User: What is the target?

Advisor: It is a GST N-terminal domain-containing protein from the Parcubacteria group, and the sequence may represent just one domain. The binder is an antibody Fv.

User: Here is the target: MLTLYLQPFCHYCERVLRFISEHELSVHTKDISREASVATELIALGGKRQVPYLIDETAGVSMYESADIIEYLKTHYVH

Here is the starting Fv: VH: EVQLVESGGGLVQPGGSLRLSCAASGYTFSIYYMHWVRQAPGKGLEWVGYNFLKFGLENYNEKFKGRFTISSDKSKNTAYLQMNSLRAEDTAVYYCSRSEFVPGMDYWGQGTLVTVSS VL: DIQMTQSPSSLSASVGDRVTITCRASQAIDDYLAWYQQKPGKAPKLLIYSASNLQTGVPSRFSGSGSGTDFTLTISSLQPEDFATYYCQELYSSPFTFGQGTKVEIK

Folding the sequences together gives this model.
Amino acid sequence: MLTLYLQPFCHYCERVLRFISEHELSVHTKDISREASVATELIALGGKRQVPYLIDETAGVSMYESADIIEYLKTHYVH
Amino acid sequence: EVQLVESGGGLVQPGGSLRLSCAASGYTFSIYYMHWVRQAPGKGLEWVGYNFLKFGLENYNEKFKGRFTISSDKSKNTAYLQMNSLRAEDTAVYYCSRSEFVPGMDYWGQGTLVTVSS
Amino acid sequence: DIQMTQSPSSLSASVGDRVTITCRASQAIDDYLAWYQQKPGKAPKLLIYSASNLQTGVPSRFSGSGSGTDFTLTISSLQPEDFATYYCQELYSSPFTFGQGTKVEIK
């Protein structure tokens, strides 16, 4: 299961969302601007309040940085 | 040309319900944020909430705590604001507005007046 | 919630004046700020997005600056059609709060 932490109006989040949409990938989203608890959850998981942040729960992998996220998705989920 | 047109405003008694509509045209409806913003007579602007259909995003001002629900019908390019348990303090002009991935609401409707009074 | 404080609440000015309006956020919001103009009986109109970017179709006499907590809208030479109320808005954290507005009136 893929989960992407994001915030509205974030250009780097937009890059990842466009890639997900273009390749029709299935990704759950969590919006850190919606509630403080979502931002707290992100900090606990990744160590800082920064978006985008991807978790691949099945693979046990997580990462910051839109470019790294796009490359990971491309390598493991785009055929 | 992008256009947003609100409708459904009117006079309603306290405790009543009302559904506002925002008909959108001139752009791909599902890939923009759709916001609702209100303005009480003689007062400033207050953000109500948004939804974003493509990615299932939504967010509400907690002040309206379960009384207001934002929804959309993609086939009609129309957003809705369902308002329940209305109070006199909900009297306002209600606007819909859109935004892309940049901080700014670039197109607004002309608003629809909701009056809550006995 | 983020509080947005505009200064001044109102001002009187003449055609041709340079007008400066400030907006202060209660916490840092990067450049997640917009400026709007609203005339009586009309919807708001976006002037500036992302703190400093001029919206298409907005005259170049409008400019925005700032980041973090302190933001400024400037009208370099006020025109008759610029008498209106101006609002800032943060789009950083829900709820997306507007400033209380600044009314610009003819002197």

Where does it sit?

Advisor: It covers the target loop from Q7 to C10, the helix carrying E14, L17, R18 and S21, and strand residues L6 and D31. Numbering runs sequentially along each chain, without an antibody scheme. All structures here are computed, and each mutation's effect is inferred from how a prediction model scores the interface, with nothing measured. Each trial is compared with the parent, the best design so far.

User: The first trial is heavy-chain F55L+M105L with light-chain S94T. How does it fare?

Advisor: It is a much poorer predicted binder. In the parent, heavy-chain F55 in CDR-H2 rests on target L17 and S21, heavy-chain M105 has no steady contact, and light-chain S94 in CDR-L3 hydrogen bonds to target S33, backbone to backbone. The variant cannot be placed reliably, and the blame cannot be divided among the mutations.

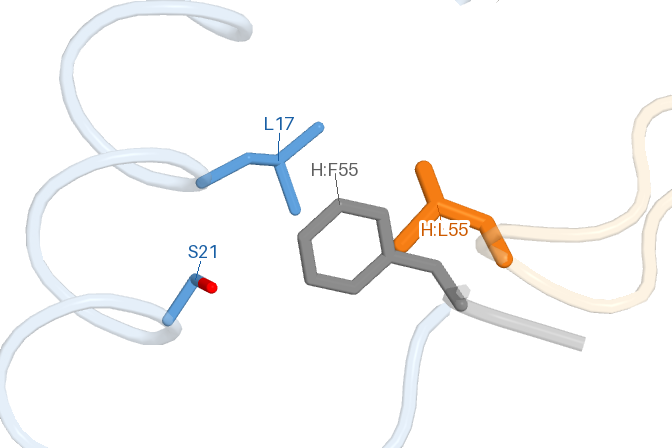
Heavy-chain F55L near target L17 and S21, with the old side chain gray, the new one orange and target residues blue. In every panel, a dashed line is a polar contact in that particular model; the discussion ignores those that don't recur across predictions.

User: What about light-chain Y32E+L91V+F96Y?

Advisor: The calculation strongly disfavors it. All of these positions, Y32 in CDR-L1 and the others in CDR-L3, originally pack against target F9, and the variant has no dependable pose. Adding a charge, shortening a side chain and introducing a hydroxyl plausibly spoil the nonpolar surroundings of that ring.

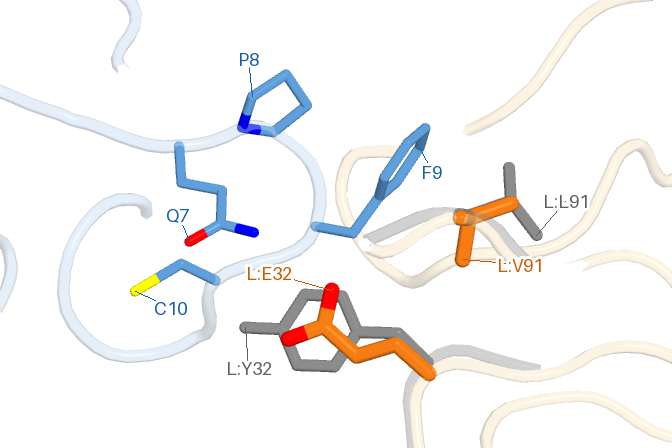
Light-chain Y32E and L91V, laid onto the parent's pose, with target Q7, P8, F9 and C10.

User: And heavy-chain F55I alone?

Advisor: Predicted binding is essentially unchanged, so the parent stays. Isoleucine keeps the packing on target L17 but drops S21. Meanwhile heavy-chain H35 meets target F9, and heavy-chain F101 trades its L17 packing for a backbone hydrogen bond to target C10. A hydrophobic side chain without a ring seems adequate at 55 in this pose.

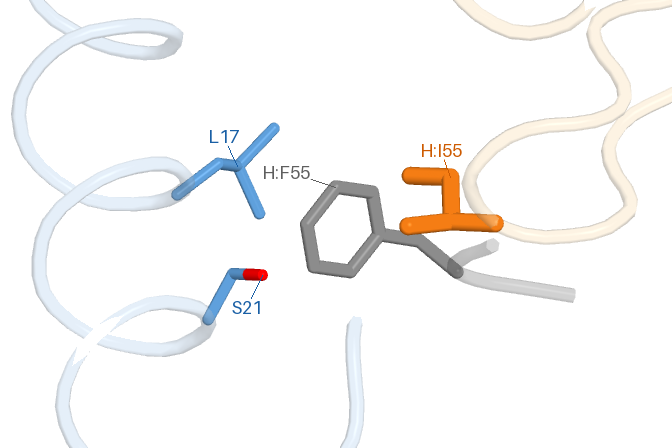
Heavy-chain F55I with target L17 and S21.

User: What does heavy-chain E58A do, in CDR-H2?

Advisor: It is level with the parent by the score and is not kept. Glutamate only grazes target R34, as does alanine, so the negative charge apparently contributes little. Heavy-chain H35 again reaches target F9, and the heavy-chain F101 backbone bonds to target C10 and H11, without evident benefit.

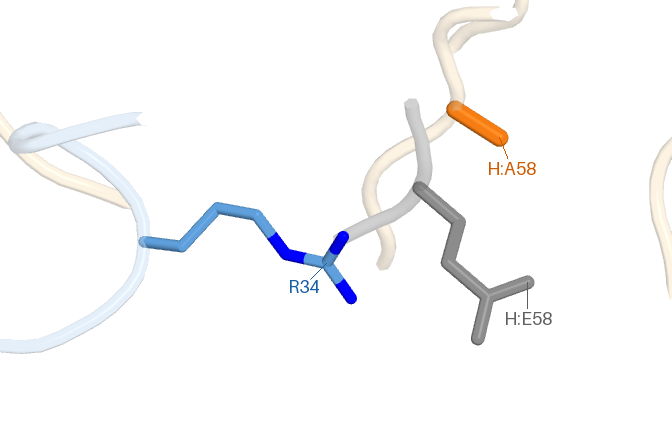
Heavy-chain E58A with target R34.

User: How about heavy-chain F101I with light-chain L91T+Y92F?

Advisor: The calculation has no real preference, and the parent stands. In CDR-H3, heavy-chain I101 gives up the phenylalanine's packing on target E14 and L17 and makes a backbone hydrogen bond to H11. Light-chain T91 still touches target F9 and adds a backbone bond to Q7. Light-chain F92, lacking tyrosine's hydroxyl, packs on target R49 and bonds through backbone to it and Q7. Heavy-chain F52 picks up target L17, while heavy-chain H35 and M105 replace Y33 against target F9. These gains and losses may cancel.

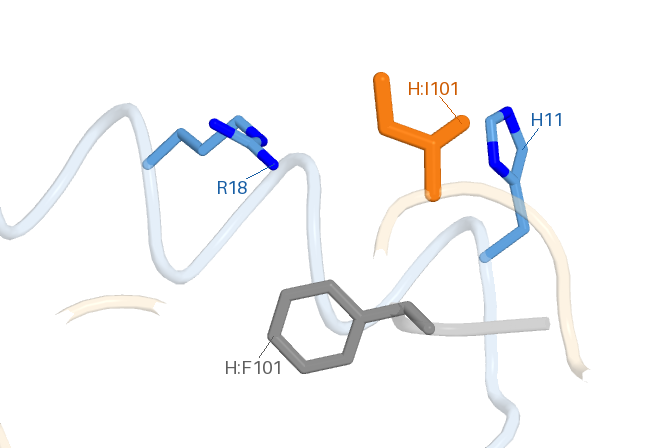
Heavy-chain F101I with target H11 and R18, the old binder laid onto the new pose.

User: What happens with light-chain S94T by itself?

Advisor: It is predicted to impair binding. Serine's bond to target S33 uses only backbone, which threonine also has, yet no reliable pose emerges. The branched side chain may disturb the loop's shape. This could explain part of the first trial's larger loss.

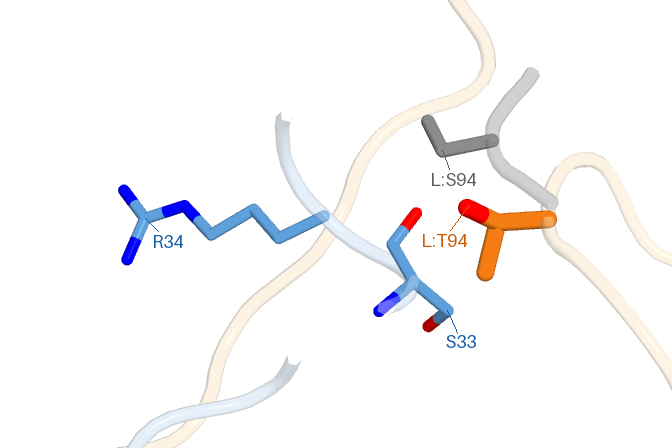
Light-chain S94T with target S33 and R34.

User: And heavy-chain F101L?

Advisor: This variant is inferior by the score. Phenylalanine lies against target E14 and L17, whereas leucine leaves the pose uncertain. The broad ring may suit the helix surface better, but isoleucine is tolerated alongside other mutations, so a ring is not a strict requirement.

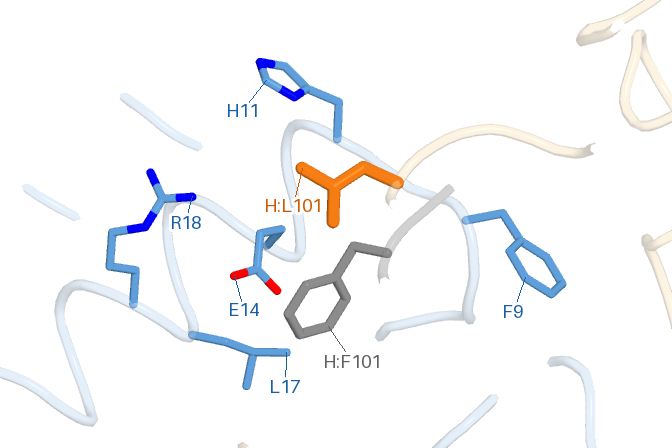
Heavy-chain F101L with target F9, H11, E14, L17 and R18.

User: Next is heavy-chain Y33W+E58I with light-chain S94A.

Advisor: That is a poorer predicted binder, with no trustworthy placement. Heavy-chain Y33 in CDR-H1 packs on target P8 and F9, where tryptophan might be too bulky. But the variant also replaces the glutamate skimming target R34 and the serine bonded to S33, so the cause is unresolved.

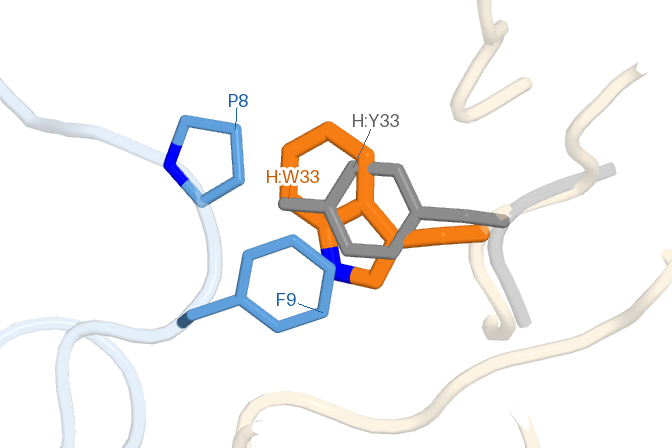
Heavy-chain Y33W with target P8 and F9.

User: What about heavy-chain N59Y, in CDR-H2?

Advisor: The calculation disfavors it. Asparagine sits against target R34, and although tyrosine can stack with arginine, the model finds no convincing pose. The larger side chain may not fit this edge of the site.

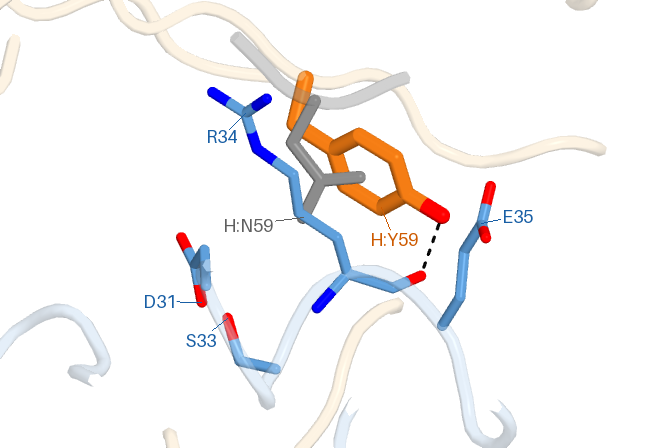
Heavy-chain N59Y with target D31, S33, R34 and E35.

User: And heavy-chain N59H with light-chain Y32K+L91R?

Advisor: It is predicted to impair binding severely. The pose becomes unreliable, with the original contacts to target R34 and F9 no longer assured. Lysine and arginine put positive charges where the light chain meets the nonpolar F9 ring, a likely mismatch, though histidine may contribute too.

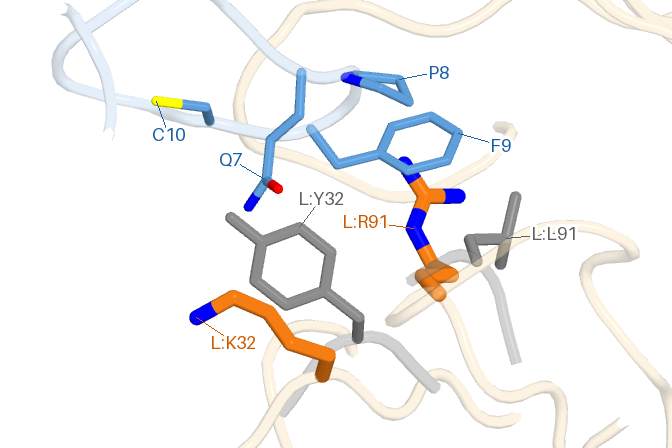
Light-chain Y32K and L91R with target Q7, P8, F9 and C10.

User: What does heavy-chain L57Q do, in CDR-H2?

Advisor: It is a much better predicted binder and becomes the parent. Leucine packs on target L6, while the polar glutamine only brushes it. Heavy-chain H35 gains target F9, and heavy-chain F101 leaves target L17 and forms backbone bonds to C10 and H11. Those same gains appear with heavy-chain E58A to no advantage, so the contacts do not explain the improvement.

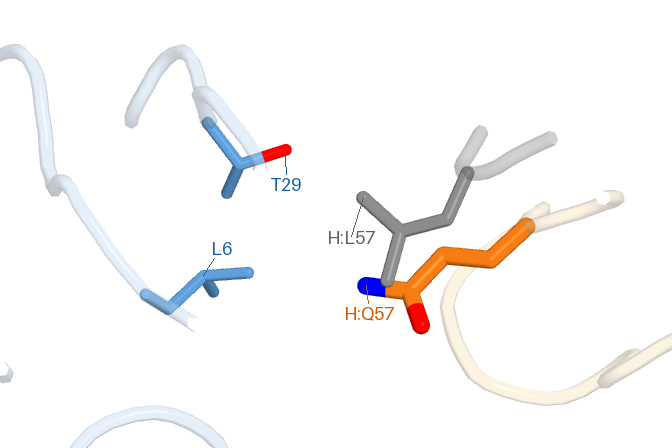
Heavy-chain L57Q with target L6 and T29.

User: How does light-chain S50N, in CDR-L2, compare with that parent?

Advisor: It is far inferior by the score. Neither serine nor asparagine has a steady contact with the target, so there is no direct explanation. An effect on neighboring loops is possible.

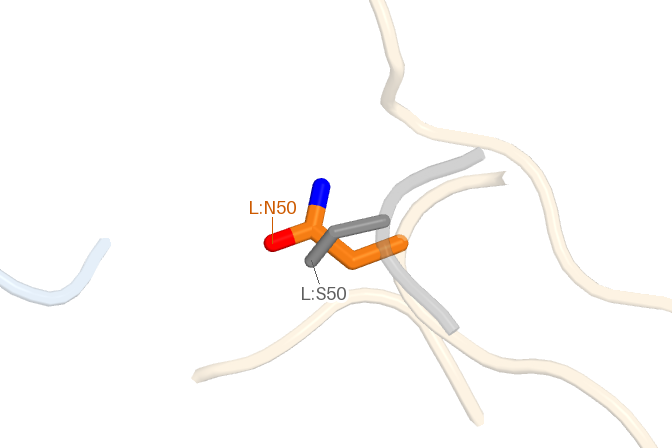
Light-chain S50N, with no target residue close enough to be drawn.

User: And light-chain Y32L?

Advisor: The calculation disfavors it heavily. Tyrosine packs on target Q7 and F9 in this parent, and with leucine the pose is no longer dependable. Glutamate and lysine here also belong to variants that fare badly. Since even a hydrophobic substitute falls short, the position probably needs tyrosine's flat ring, its hydroxyl or both.

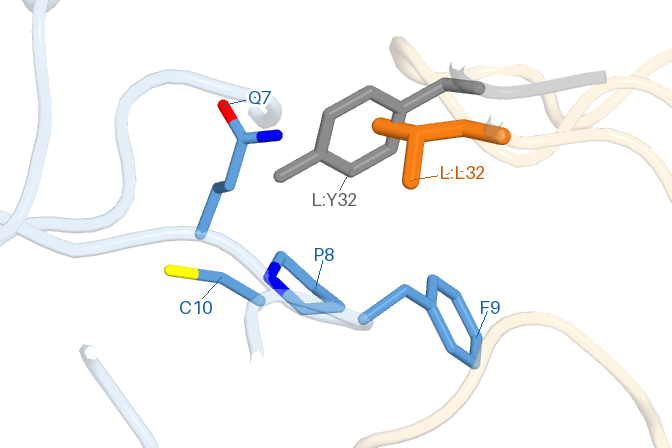
Light-chain Y32L with target Q7, P8, F9 and C10.

User: What about light-chain L91W?

Advisor: It is a poorer predicted binder, so it is set aside. Tryptophan packs on target F9 as leucine does, but the Fv shifts. Heavy-chain K54 gains a hydrogen bond to the target L25 backbone, and heavy-chain F55 reaches target I20 and T29. In exchange, heavy-chain Y33 and Y50 lose target P8, and heavy-chain H35 loses F9. The new contacts apparently do not repay those losses.

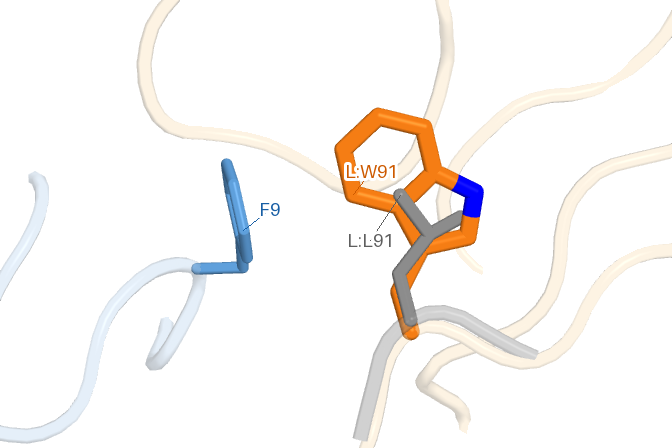
Light-chain L91W with target F9, the old binder laid onto the new pose.

User: And heavy-chain I31K+Q57L with light-chain L91W?

Advisor: This combination is predicted to improve binding greatly and becomes the parent. In CDR-H1, heavy-chain I31 has no steady contact, but lysine forms a salt bridge with target E24 and a hydrogen bond to the S21 backbone. The restored heavy-chain L57 lightly touches target L6, P8, T29 and D31, and light-chain W91 packs on target F9.

The pose shifts again. Heavy-chain K54 bonds to the target L25 backbone, and heavy-chain F55 adds target I20 and V27, while heavy-chain Y33 loses P8, H35 loses F9 and F101 loses its bond to C10. Tryptophan alone is disfavored, so the heavy-chain mutations make the difference. Lysine plausibly anchors the shifted pose, but its effect is not separated from Q57L.

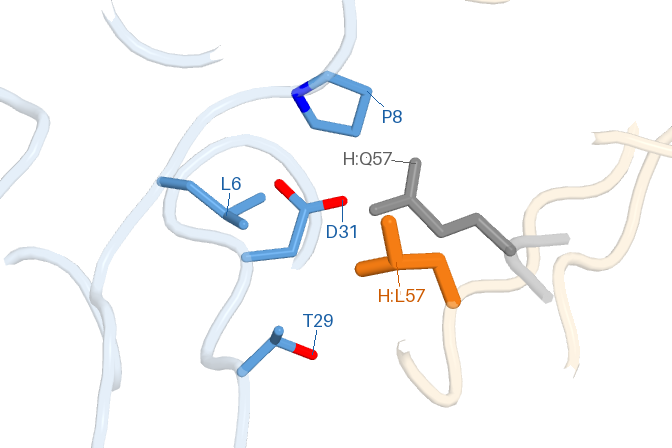
Heavy-chain Q57L with target L6, P8, T29 and D31.

User: What about heavy-chain Y33W+E100S with light-chain W91L?

Advisor: It is far inferior by the score, and the parent stays. Heavy-chain E100 in CDR-H3 forms a salt bridge with target R18, whereas serine merely skims P8 and F9. Heavy-chain W33 packs on target P8 and bonds to its backbone, replacing tyrosine's contact with F9, while light-chain L91 stays on F9. The Fv moves, and heavy-chain K31 loses target E24 and S21. New hydrogen bonds from heavy-chain Y50 to target D31 and from K54 to target S21 do not compensate. The lost charge pairs are a plausible cause, though no mutation is isolated.

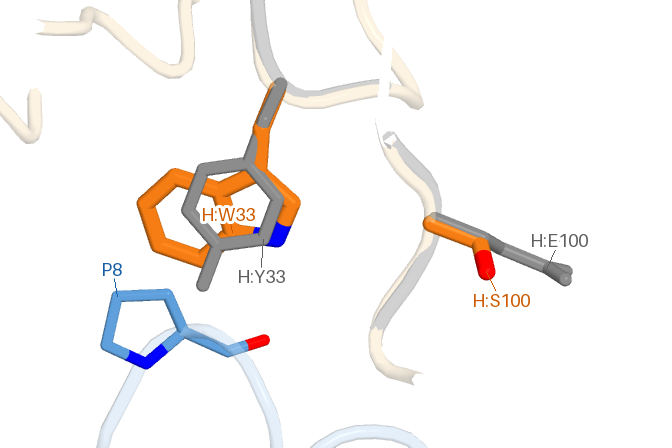
Heavy-chain Y33W and E100S with target P8, the old binder laid onto the new pose.

User: Which design is best overall?

Advisor: It is the one carrying heavy-chain I31K and light-chain L91W, with heavy-chain 57 back at leucine. It is a far better predicted binder than the start, and its interface is modelled with confidence.

Its sequence is: VH: EVQLVESGGGLVQPGGSLRLSCAASGYTFSKYYMHWVRQAPGKGLEWVGYNFLKFGLENYNEKFKGRFTISSDKSKNTAYLQMNSLRAEDTAVYYCSRSEFVPGMDYWGQGTLVTVSS VL: DIQMTQSPSSLSASVGDRVTITCRASQAIDDYLAWYQQKPGKAPKLLIYSASNLQTGVPSRFSGSGSGTDFTLTISSLQPEDFATYYCQEWYSSPFTFGQGTKVEIK

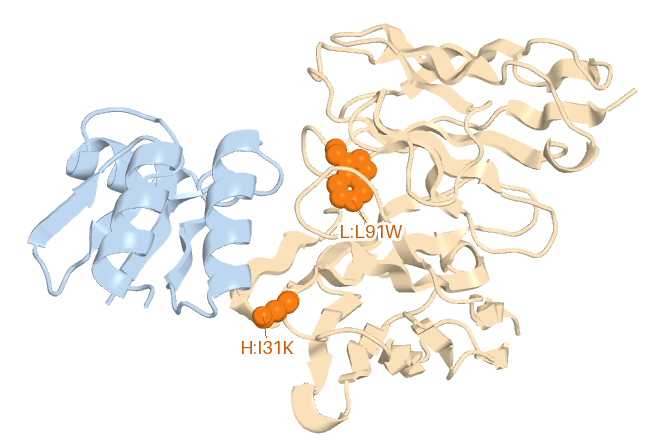
The whole final complex, with the target pale blue, the binder pale orange and side chains that differ from the start as orange spheres.

User: So what does this target want from a binder?

Advisor: The predictions favor an aromatic enclosure for target F9, built from heavy-chain Y33 and Y50 and light-chain Y32, W91 and F96. Light-chain D31 and Y32 add hydrogen bonds at target H11. Tryptophan at light-chain 91 is favored only together with heavy-chain K31 and L57.

Along the helix, they favor large hydrophobic side chains: heavy-chain F101 against target E14, L17 and R18, and heavy-chain F55 spanning target L17, I20, S21, V27 and T29. Complementary charges flank these, with heavy-chain E100 on target R18 and heavy-chain K31 on target E24, while heavy-chain K54 bonds to the target L25 backbone.

Combinations that put charges beside target F9, or tryptophan at heavy-chain 33, are disfavored. So are the single mutations heavy-chain N59Y and F101L and light-chain Y32L, S50N and S94T, although these results come from earlier parents, before the pose shifts.